Researcher: This site on a putative endonuclease from Sphingomonadaceae asks a binder to cover exposed leucines and phenylalanines while satisfying backbone hydrogen bonds and accommodating nearby charges.

The target is: MNDERQPCVYILASGYNGTLYVGVTSSLVRRVWQHRTGAVPGFTSRYKVKRLVHFELFGDMGRAIAREKQIKNWRRQWKINLIETGNPDWADLASGLGLQSLDPGPKHDGS

The starting 66-residue minibinder is: PESILREIVRKAREEARKRPPKPGEKGQFYLKFEGYVYEVDYVYEDGEPNAVIRANQSSAVKELLQ

Folding the sequences together gives this model.
Amino acid sequence: MNDERQPCVYILASGYNGTLYVGVTSSLVRRVWQHRTGAVPGFTSRYKVKRLVHFELFGDMGRAIAREKQIKNWRRQWKINLIETGNPDWADLASGLGLQSLDPGPKHDGS
Amino acid sequence: PESILREIVRKAREEARKRPPKPGEKGQFYLKFEGYVYEVDYVYEDGEPNAVIRANQSSAVKELLQ
């Protein structure tokens, strides 16, 4: 059920150094799946912004919302710096959360 | 899938509680869980650790923790 709560802030990208989307959710895995399948209408489906490149887990939704607002107001380079500190290769972090890639390609070298 | 995130949070809080509580004290540690590395930043508020957990898959951190 989608009533399992874990406050999270996340950043999606269209690819390495690509278009960025900052979001907040209480159900990260379901939300990322929705973005990938186009079930969330809007920006990410229009611009194919589906790769999970960063996330932060919080103890409550209020802190997650405040963090999301903070990151949204950052300059692009500051968002890139945050991503690259923990994920210099912009790897798809959703694979570590049990989601399968919806990309039909055989594989992409993570270099 | 969501159980992975909850387990990560649970383990991070358990580890943070082992550290001496100091008001306003901040700390950081890395947590390995099922082949992945997570960076945990915490601060004590009202006697409880308040933690933020990030994926950290840099090769430098993975080598440090091997």

How do they meet?

Modeller: All structures and outcomes here are computed, with none confirmed by experiment. The binder's first helix sets Leu5 against target Gln6, Leu28, Leu57 and Leu97. Its third strand pairs with the backbone of target Leu57, and the following loop reaches target Gly86 and Pro88. Binder Arg6, Glu45 and Arg54 form salt bridges with target Glu4, Arg63 and Glu56, respectively.

Researcher: What do the binder mutations Ile4→Met/Ser58→Asn do?

Modeller: Predicted affinity is about the same, so the starting design stays. On the first helix, Met4 rests on target Leu97, which isoleucine only grazes. In the loop, Asn58 keeps serine's contact with target Pro88 and adds a backbone hydrogen bond to target Gly86, without evident benefit.

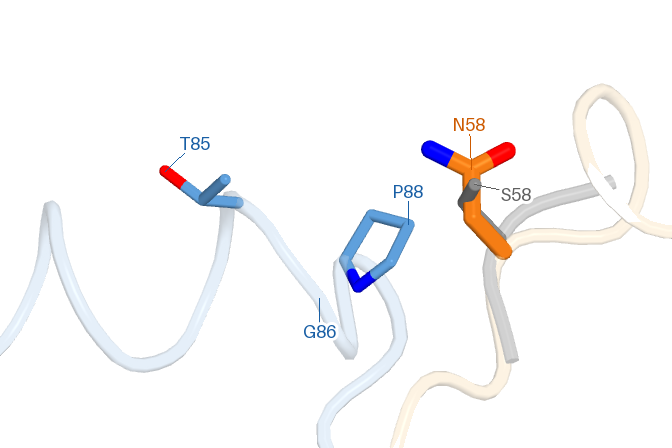
Ser58→Asn near target Thr85, Gly86 and Pro88, with the old side chain gray, the new one orange and target residues blue. Throughout, dashed lines are the polar contacts of just the one model drawn; a bond that most other predictions lack is treated as absent in the text.

Researcher: And Arg6→Ser/Tyr36→Thr?

Modeller: That is a poorer predicted binder. Ser6 replaces arginine's salt bridge and packing against target Glu4 with a hydrogen bond, and loses the bond to target Arg5's backbone. On the second strand, Thr36 hardly reaches target Gly96, where tyrosine rests. Either shortening could be responsible.

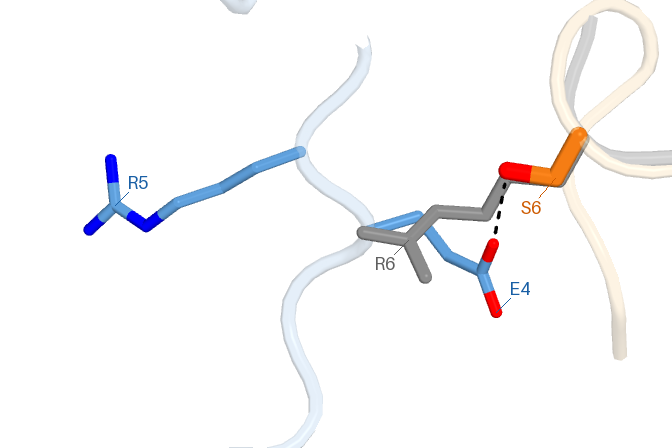
Arg6→Ser beside target Glu4 and Arg5.

Researcher: What about Glu2→Tyr/Gln57→His?

Modeller: It ranks about level and is not kept. Near the helix's start, Tyr2 gives up glutamate's contacts with target Ser27 and Val29. In the loop, His57 shifts from target Leu93 to Asn87 but retains the backbone bond to target Gly86, which needs no particular side chain.

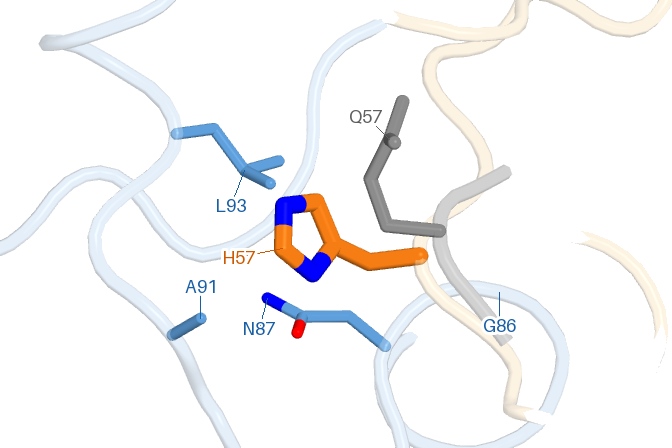
Gln57→His among target Gly86, Asn87, Ala91 and Leu93.

Researcher: How does Pro1→Ser/Ile53→Val fare?

Modeller: Predicted affinity rises, making this the best design so far. The binder's first residue only brushes the target either way. On the third strand, Val53 packs against and pairs with target Leu57 just as isoleucine does. These contacts don't explain the gain.

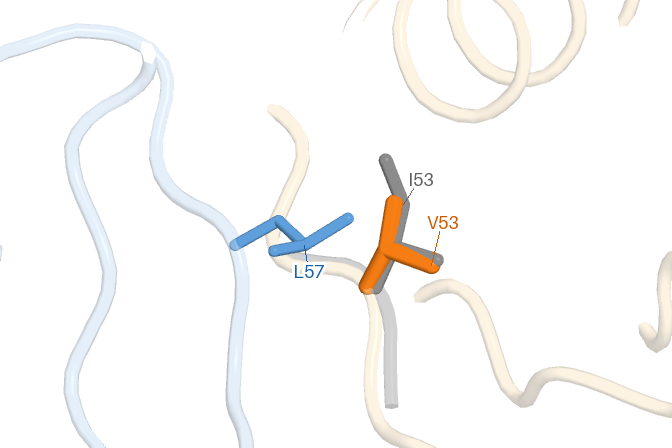
Ile53→Val against target Leu57.

Researcher: From there, Glu2→Gln/Arg54→Tyr?

Modeller: The pair is computed to be unfavorable. Gln2 still bonds to the backbone of target Leu28 and Val29, trading target Arg30 for Glu4 and Ser26. On the third strand, Tyr54 lies against target His54 and Glu56 but lacks arginine's salt bridge. Removing either charge may contribute.

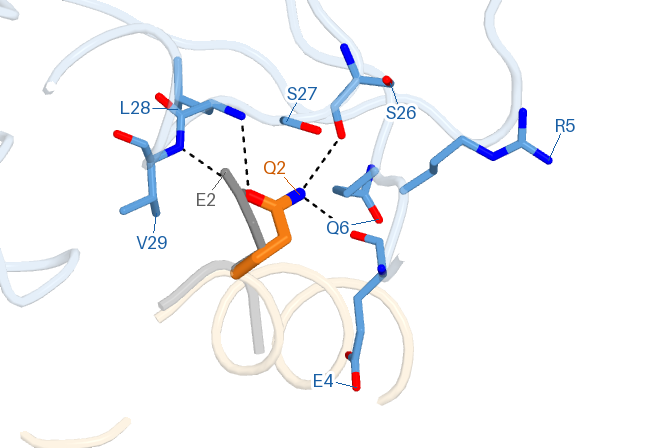
Glu2→Gln near target Glu4 and Ser26 through Val29.

Researcher: What happens with Ser1→Val/Asn56→Gly?

Modeller: It ranks lower. Val1 remains peripheral, while Gly56 loses the loop asparagine's contact with target Gly86. Binder Glu2 also loses contacts with target Ser27, Leu28 and Val29. Glycine's flexibility may loosen the loop, though this trial doesn't isolate it.

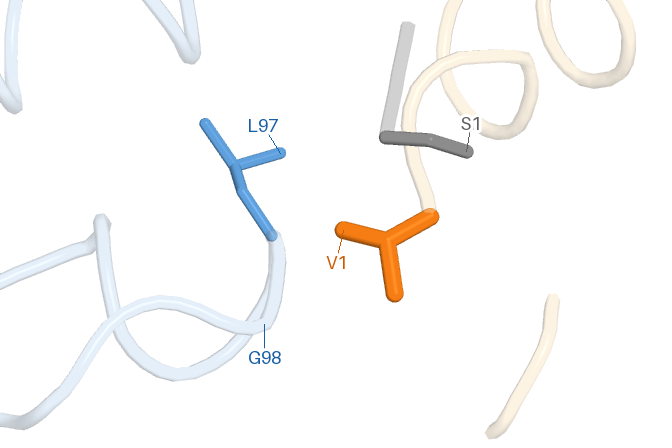
Ser1→Val near target Leu97 and Gly98.

Researcher: And Leu5→Pro/Arg54→Thr?

Modeller: Predicted affinity falls sharply. The binder can no longer be placed reliably, so its new contacts are unknown. Leu5 normally sits among the target's leucines, and Arg54 pairs with target Glu56. Proline is the likelier culprit, since it is shorter than leucine and lacks the amide hydrogen that helices use.

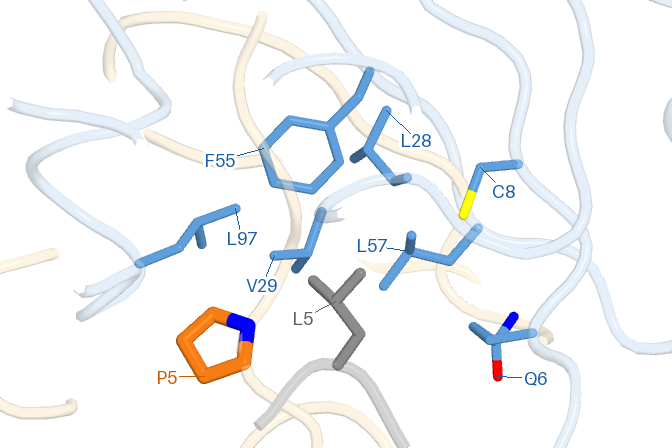
Leu5→Pro laid onto the earlier design's pose, near target Leu28, Leu57 and Leu97.

Researcher: What does Ile4→His/Glu45→Asp do?

Modeller: It is expected to be a weaker binder. His4, like isoleucine, only skims the target. On the second strand, the shorter Asp45 keeps the salt bridge to target Arg63, yet binder Arg54 loses its bridge to target Glu56. The strands may shift, but the cause is unclear.

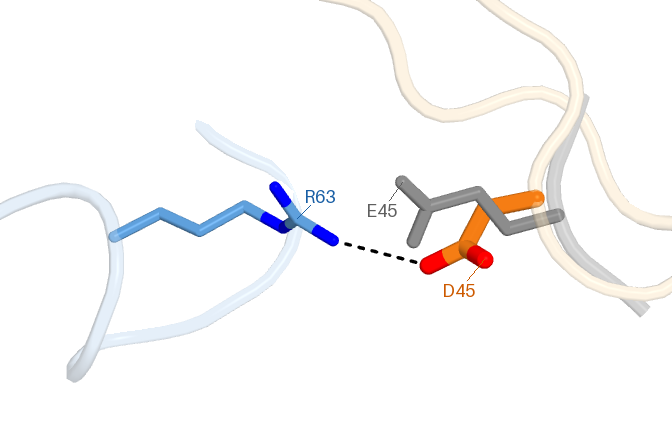
Glu45→Asp beside target Arg63.

Researcher: How about Glu2→Trp/Val53→Ile?

Modeller: Predicted affinity holds steady, and neither mutation is kept. Trp2 forfeits glutamate's hydrogen bonds to the backbone of target Leu28, Val29 and Arg30, while Ile53 meets target Leu57 as valine does. Those bonds may be dispensable, and valine has no clear advantage over isoleucine.

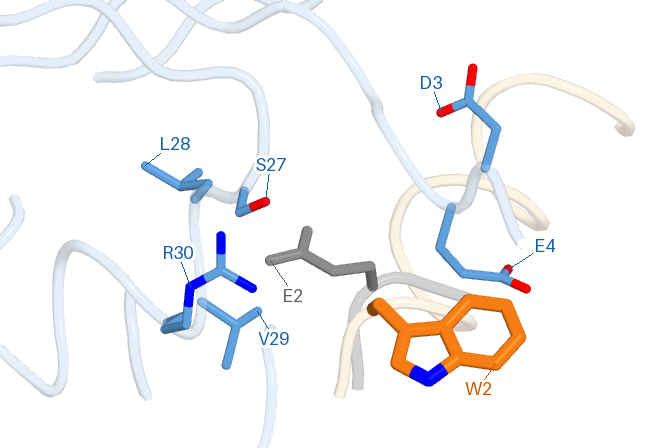
Glu2→Trp near target Glu4 and Ser27 through Arg30.

Researcher: And Arg6→Glu/Glu45→Ser?

Modeller: The ranking is essentially unchanged, so the best design so far stays. The salt bridges to target Glu4 and Arg63 both vanish, as do several contacts of binder Glu2, while binder Tyr36 gains a hydrogen bond to target Ser95. Perhaps these bridges contribute little because water competes for the charges.

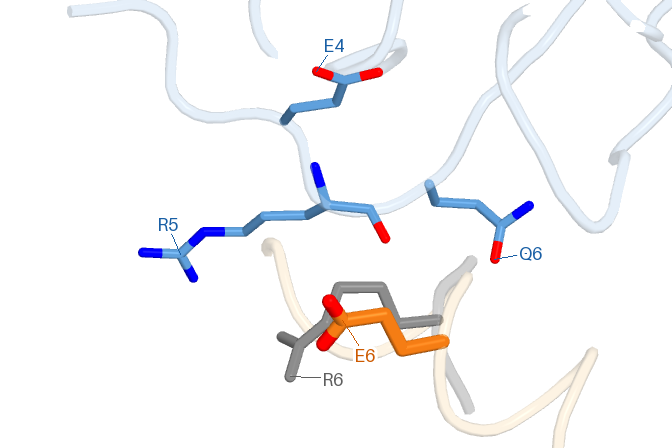
Arg6→Glu beside target Glu4, Arg5 and Gln6.

Researcher: What comes of Arg6→Phe/Ser58→Ala?

Modeller: Predicted affinity falls. Phe6 lies along target Glu4, Arg5 and Gln6, without a salt bridge. Ala58 loses both the packing against target Pro88 and the backbone bond to target Gly86 that serine makes in the current design. Since the previous trial tolerates losing the bridge, the loop is a plausible cause.

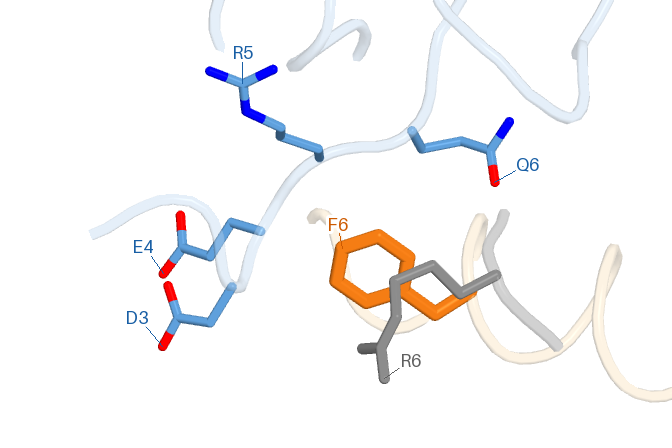
Arg6→Phe along target Asp3 through Gln6.

Researcher: What about Arg6→Gln/Tyr36→His?

Modeller: This is a better predicted binder, and both mutations carry forward. Binder Gln6 drops the bridge to target Glu4 and only grazes target Arg5 and Gln6. His36 rests on target Gly96 as tyrosine does, and binder Glu2 loses contacts. Nothing in these changes accounts for the improvement.

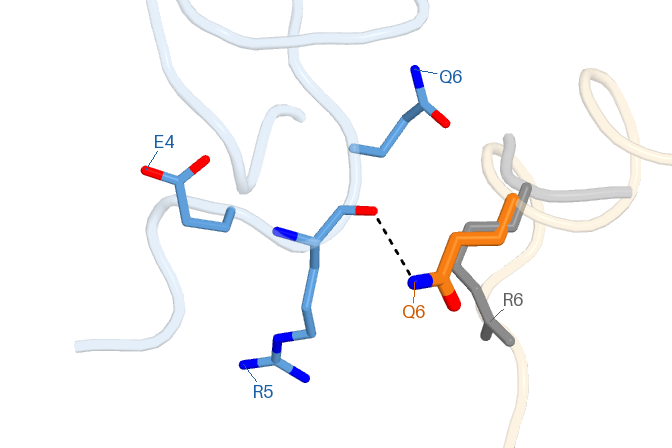
Arg6→Gln beside target Glu4, Arg5 and Gln6.

Researcher: On that design, Asn56→Ser/Gln57→Leu?

Modeller: It ranks lower. Here binder position 56 only brushes the target with either residue, and Leu57 preserves glutamine's contacts with target Gly86 and Leu93. However, binder Ser58 loses its backbone bond to target Gly86, which may outweigh the contacts that binder Glu2 regains.

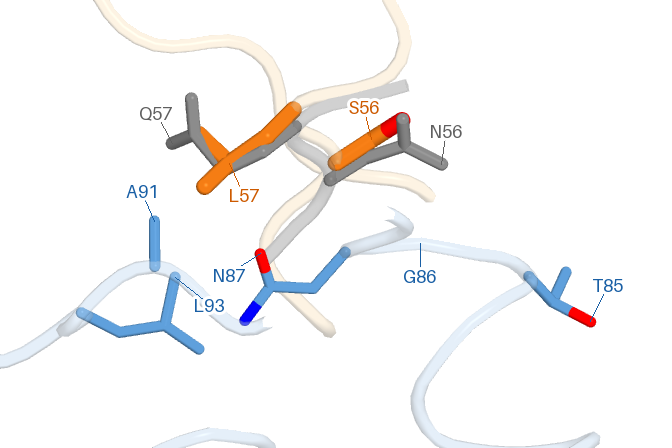
Asn56→Ser/Gln57→Leu near target Thr85, Gly86 and Leu93.

Researcher: And Arg54→Thr/Gln57→Ala?

Modeller: The pair is computed to be favorable and gives the new best design so far. Thr54 packs against target Glu56, which is all arginine does by this stage. Ala57 releases target Leu93 but keeps the backbone bond to target Gly86. Binder Glu2 gains contacts with target Glu4, Ser27 and Leu28, so smaller side chains may let the binder settle better.

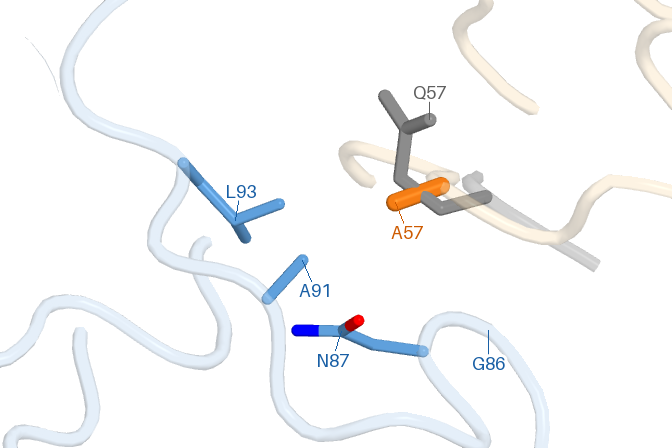
Gln57→Ala among target Gly86, Asn87, Ala91 and Leu93.

Researcher: How does Leu5→Pro/Asn50→Asp fare?

Modeller: It is a far poorer predicted binder, with no dependable placement. Asn50, on the third strand, normally touches target Arg63, where aspartate's charge would seem compatible. That points toward the loss of Leu5 from the target's hydrophobic patch.

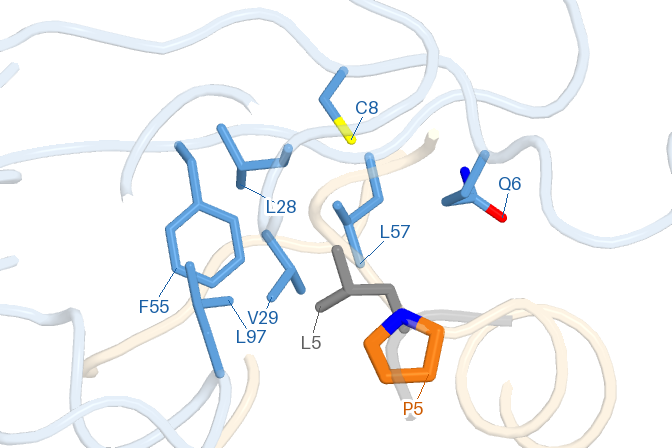
Leu5→Pro overlaid on the earlier design's pose, near target Gln6, Leu28, Leu57 and Leu97.

Researcher: And Leu5→Pro/Ala51→Val?

Modeller: It ranks far lower, and its position is again uncertain. Ala51, on the third strand, only skims target Leu57, Phe58 and Gly59, and valine's effect there can't be separated. The same collapse with three different partner mutations strongly implicates Pro5, whether through lost packing or a distorted helix.

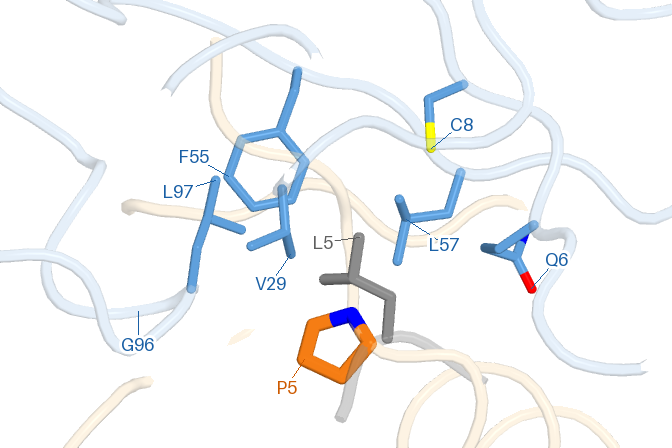
Leu5→Pro placed in the earlier design's pose, near target Phe55, Leu57 and Leu97.

Researcher: What does Gln6→Glu/Asn56→His do?

Modeller: Predicted affinity falls. In the best design so far, binder Gln6 now rests on target Glu4 and bonds to the backbone of target Asp3 and Arg5. Glutamate loses these contacts, and binder Glu2 loses some too, while His56 still meets target Gly86. Charge repulsion is possible, but Glu6 is tolerated alongside Ser45 earlier, so histidine may matter too.

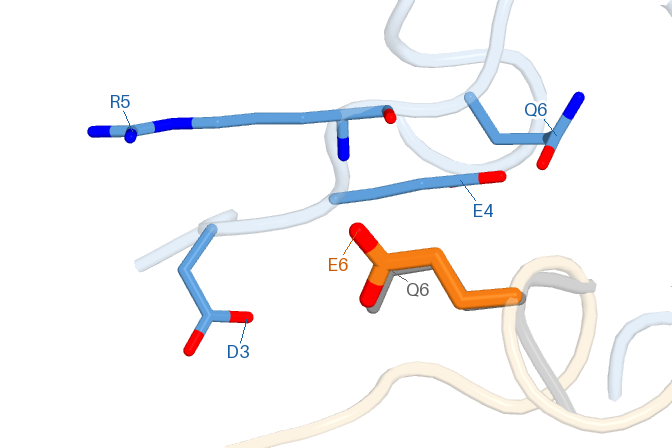
Binder Gln6→Glu beside target Asp3 through Gln6.

Researcher: What about Val53→Met/Asn56→Gln?

Modeller: It is expected to be a much weaker binder. Met53 keeps valine's contacts with target Leu57, but Gln56 hardly reaches target Gly86. Binder Ser58 lets go of target Gly86 and Pro88, and binder Gln6 loses its bond to target Arg5. The longer side chains may displace the loop, at a cost that new contacts from binder Ser1 and Val52 don't repay.

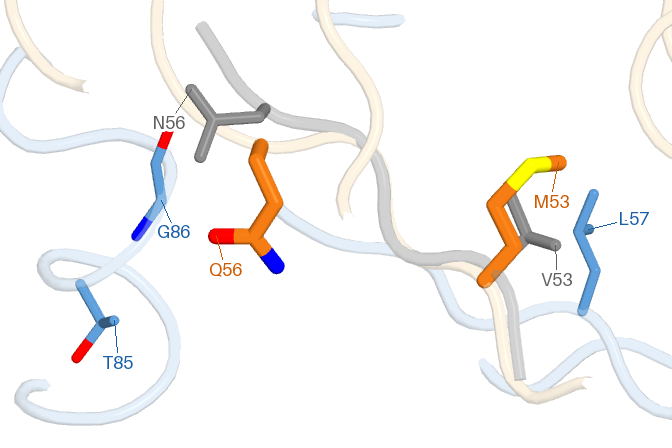
Val53→Met/Asn56→Gln near target Leu57, Thr85 and Gly86.

Researcher: Which design is best overall?

Modeller: The one carrying Pro1→Ser/Arg6→Gln/Tyr36→His/Ile53→Val/Arg54→Thr/Gln57→Ala. It ranks far higher than the start, and its interface is confidently predicted.

Its sequence is: SESILQEIVRKAREEARKRPPKPGEKGQFYLKFEGHVYEVDYVYEDGEPNAVVTANASSAVKELLQ

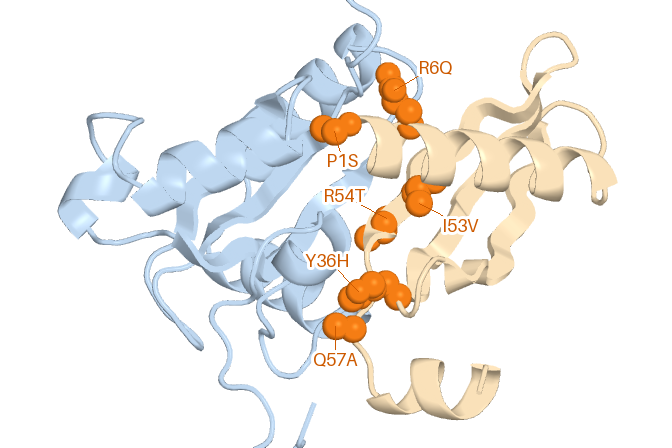
The whole final complex, with the target pale blue, the binder pale orange and side chains that differ from the start as orange spheres.

Researcher: So what does this target want from a binder?

Modeller: The predictions favor a helical leucine at binder position 5, seated among target Leu28, Leu57 and Leu97. They also favor a strand whose positions 53 and 55 pair with the backbone of target Leu57 and Phe55, with valine or isoleucine at 53. Binder Tyr38 and Val52 cover target Phe55 and Phe58, though neither is varied.

In the binder's loop, they favor Asn56, a small residue at 57 and serine or asparagine at 58, lying against target Gly86 and Pro88. The best design also uses polar Gln6, His36 and Thr54, although paired mutations leave individual credit open. Salt bridges appear less important than the fit of the backbone. The predictions argue against proline at 5, against lengthening 53 and 56 together, and against replacing Asn56, since every trial that does so ranks lower.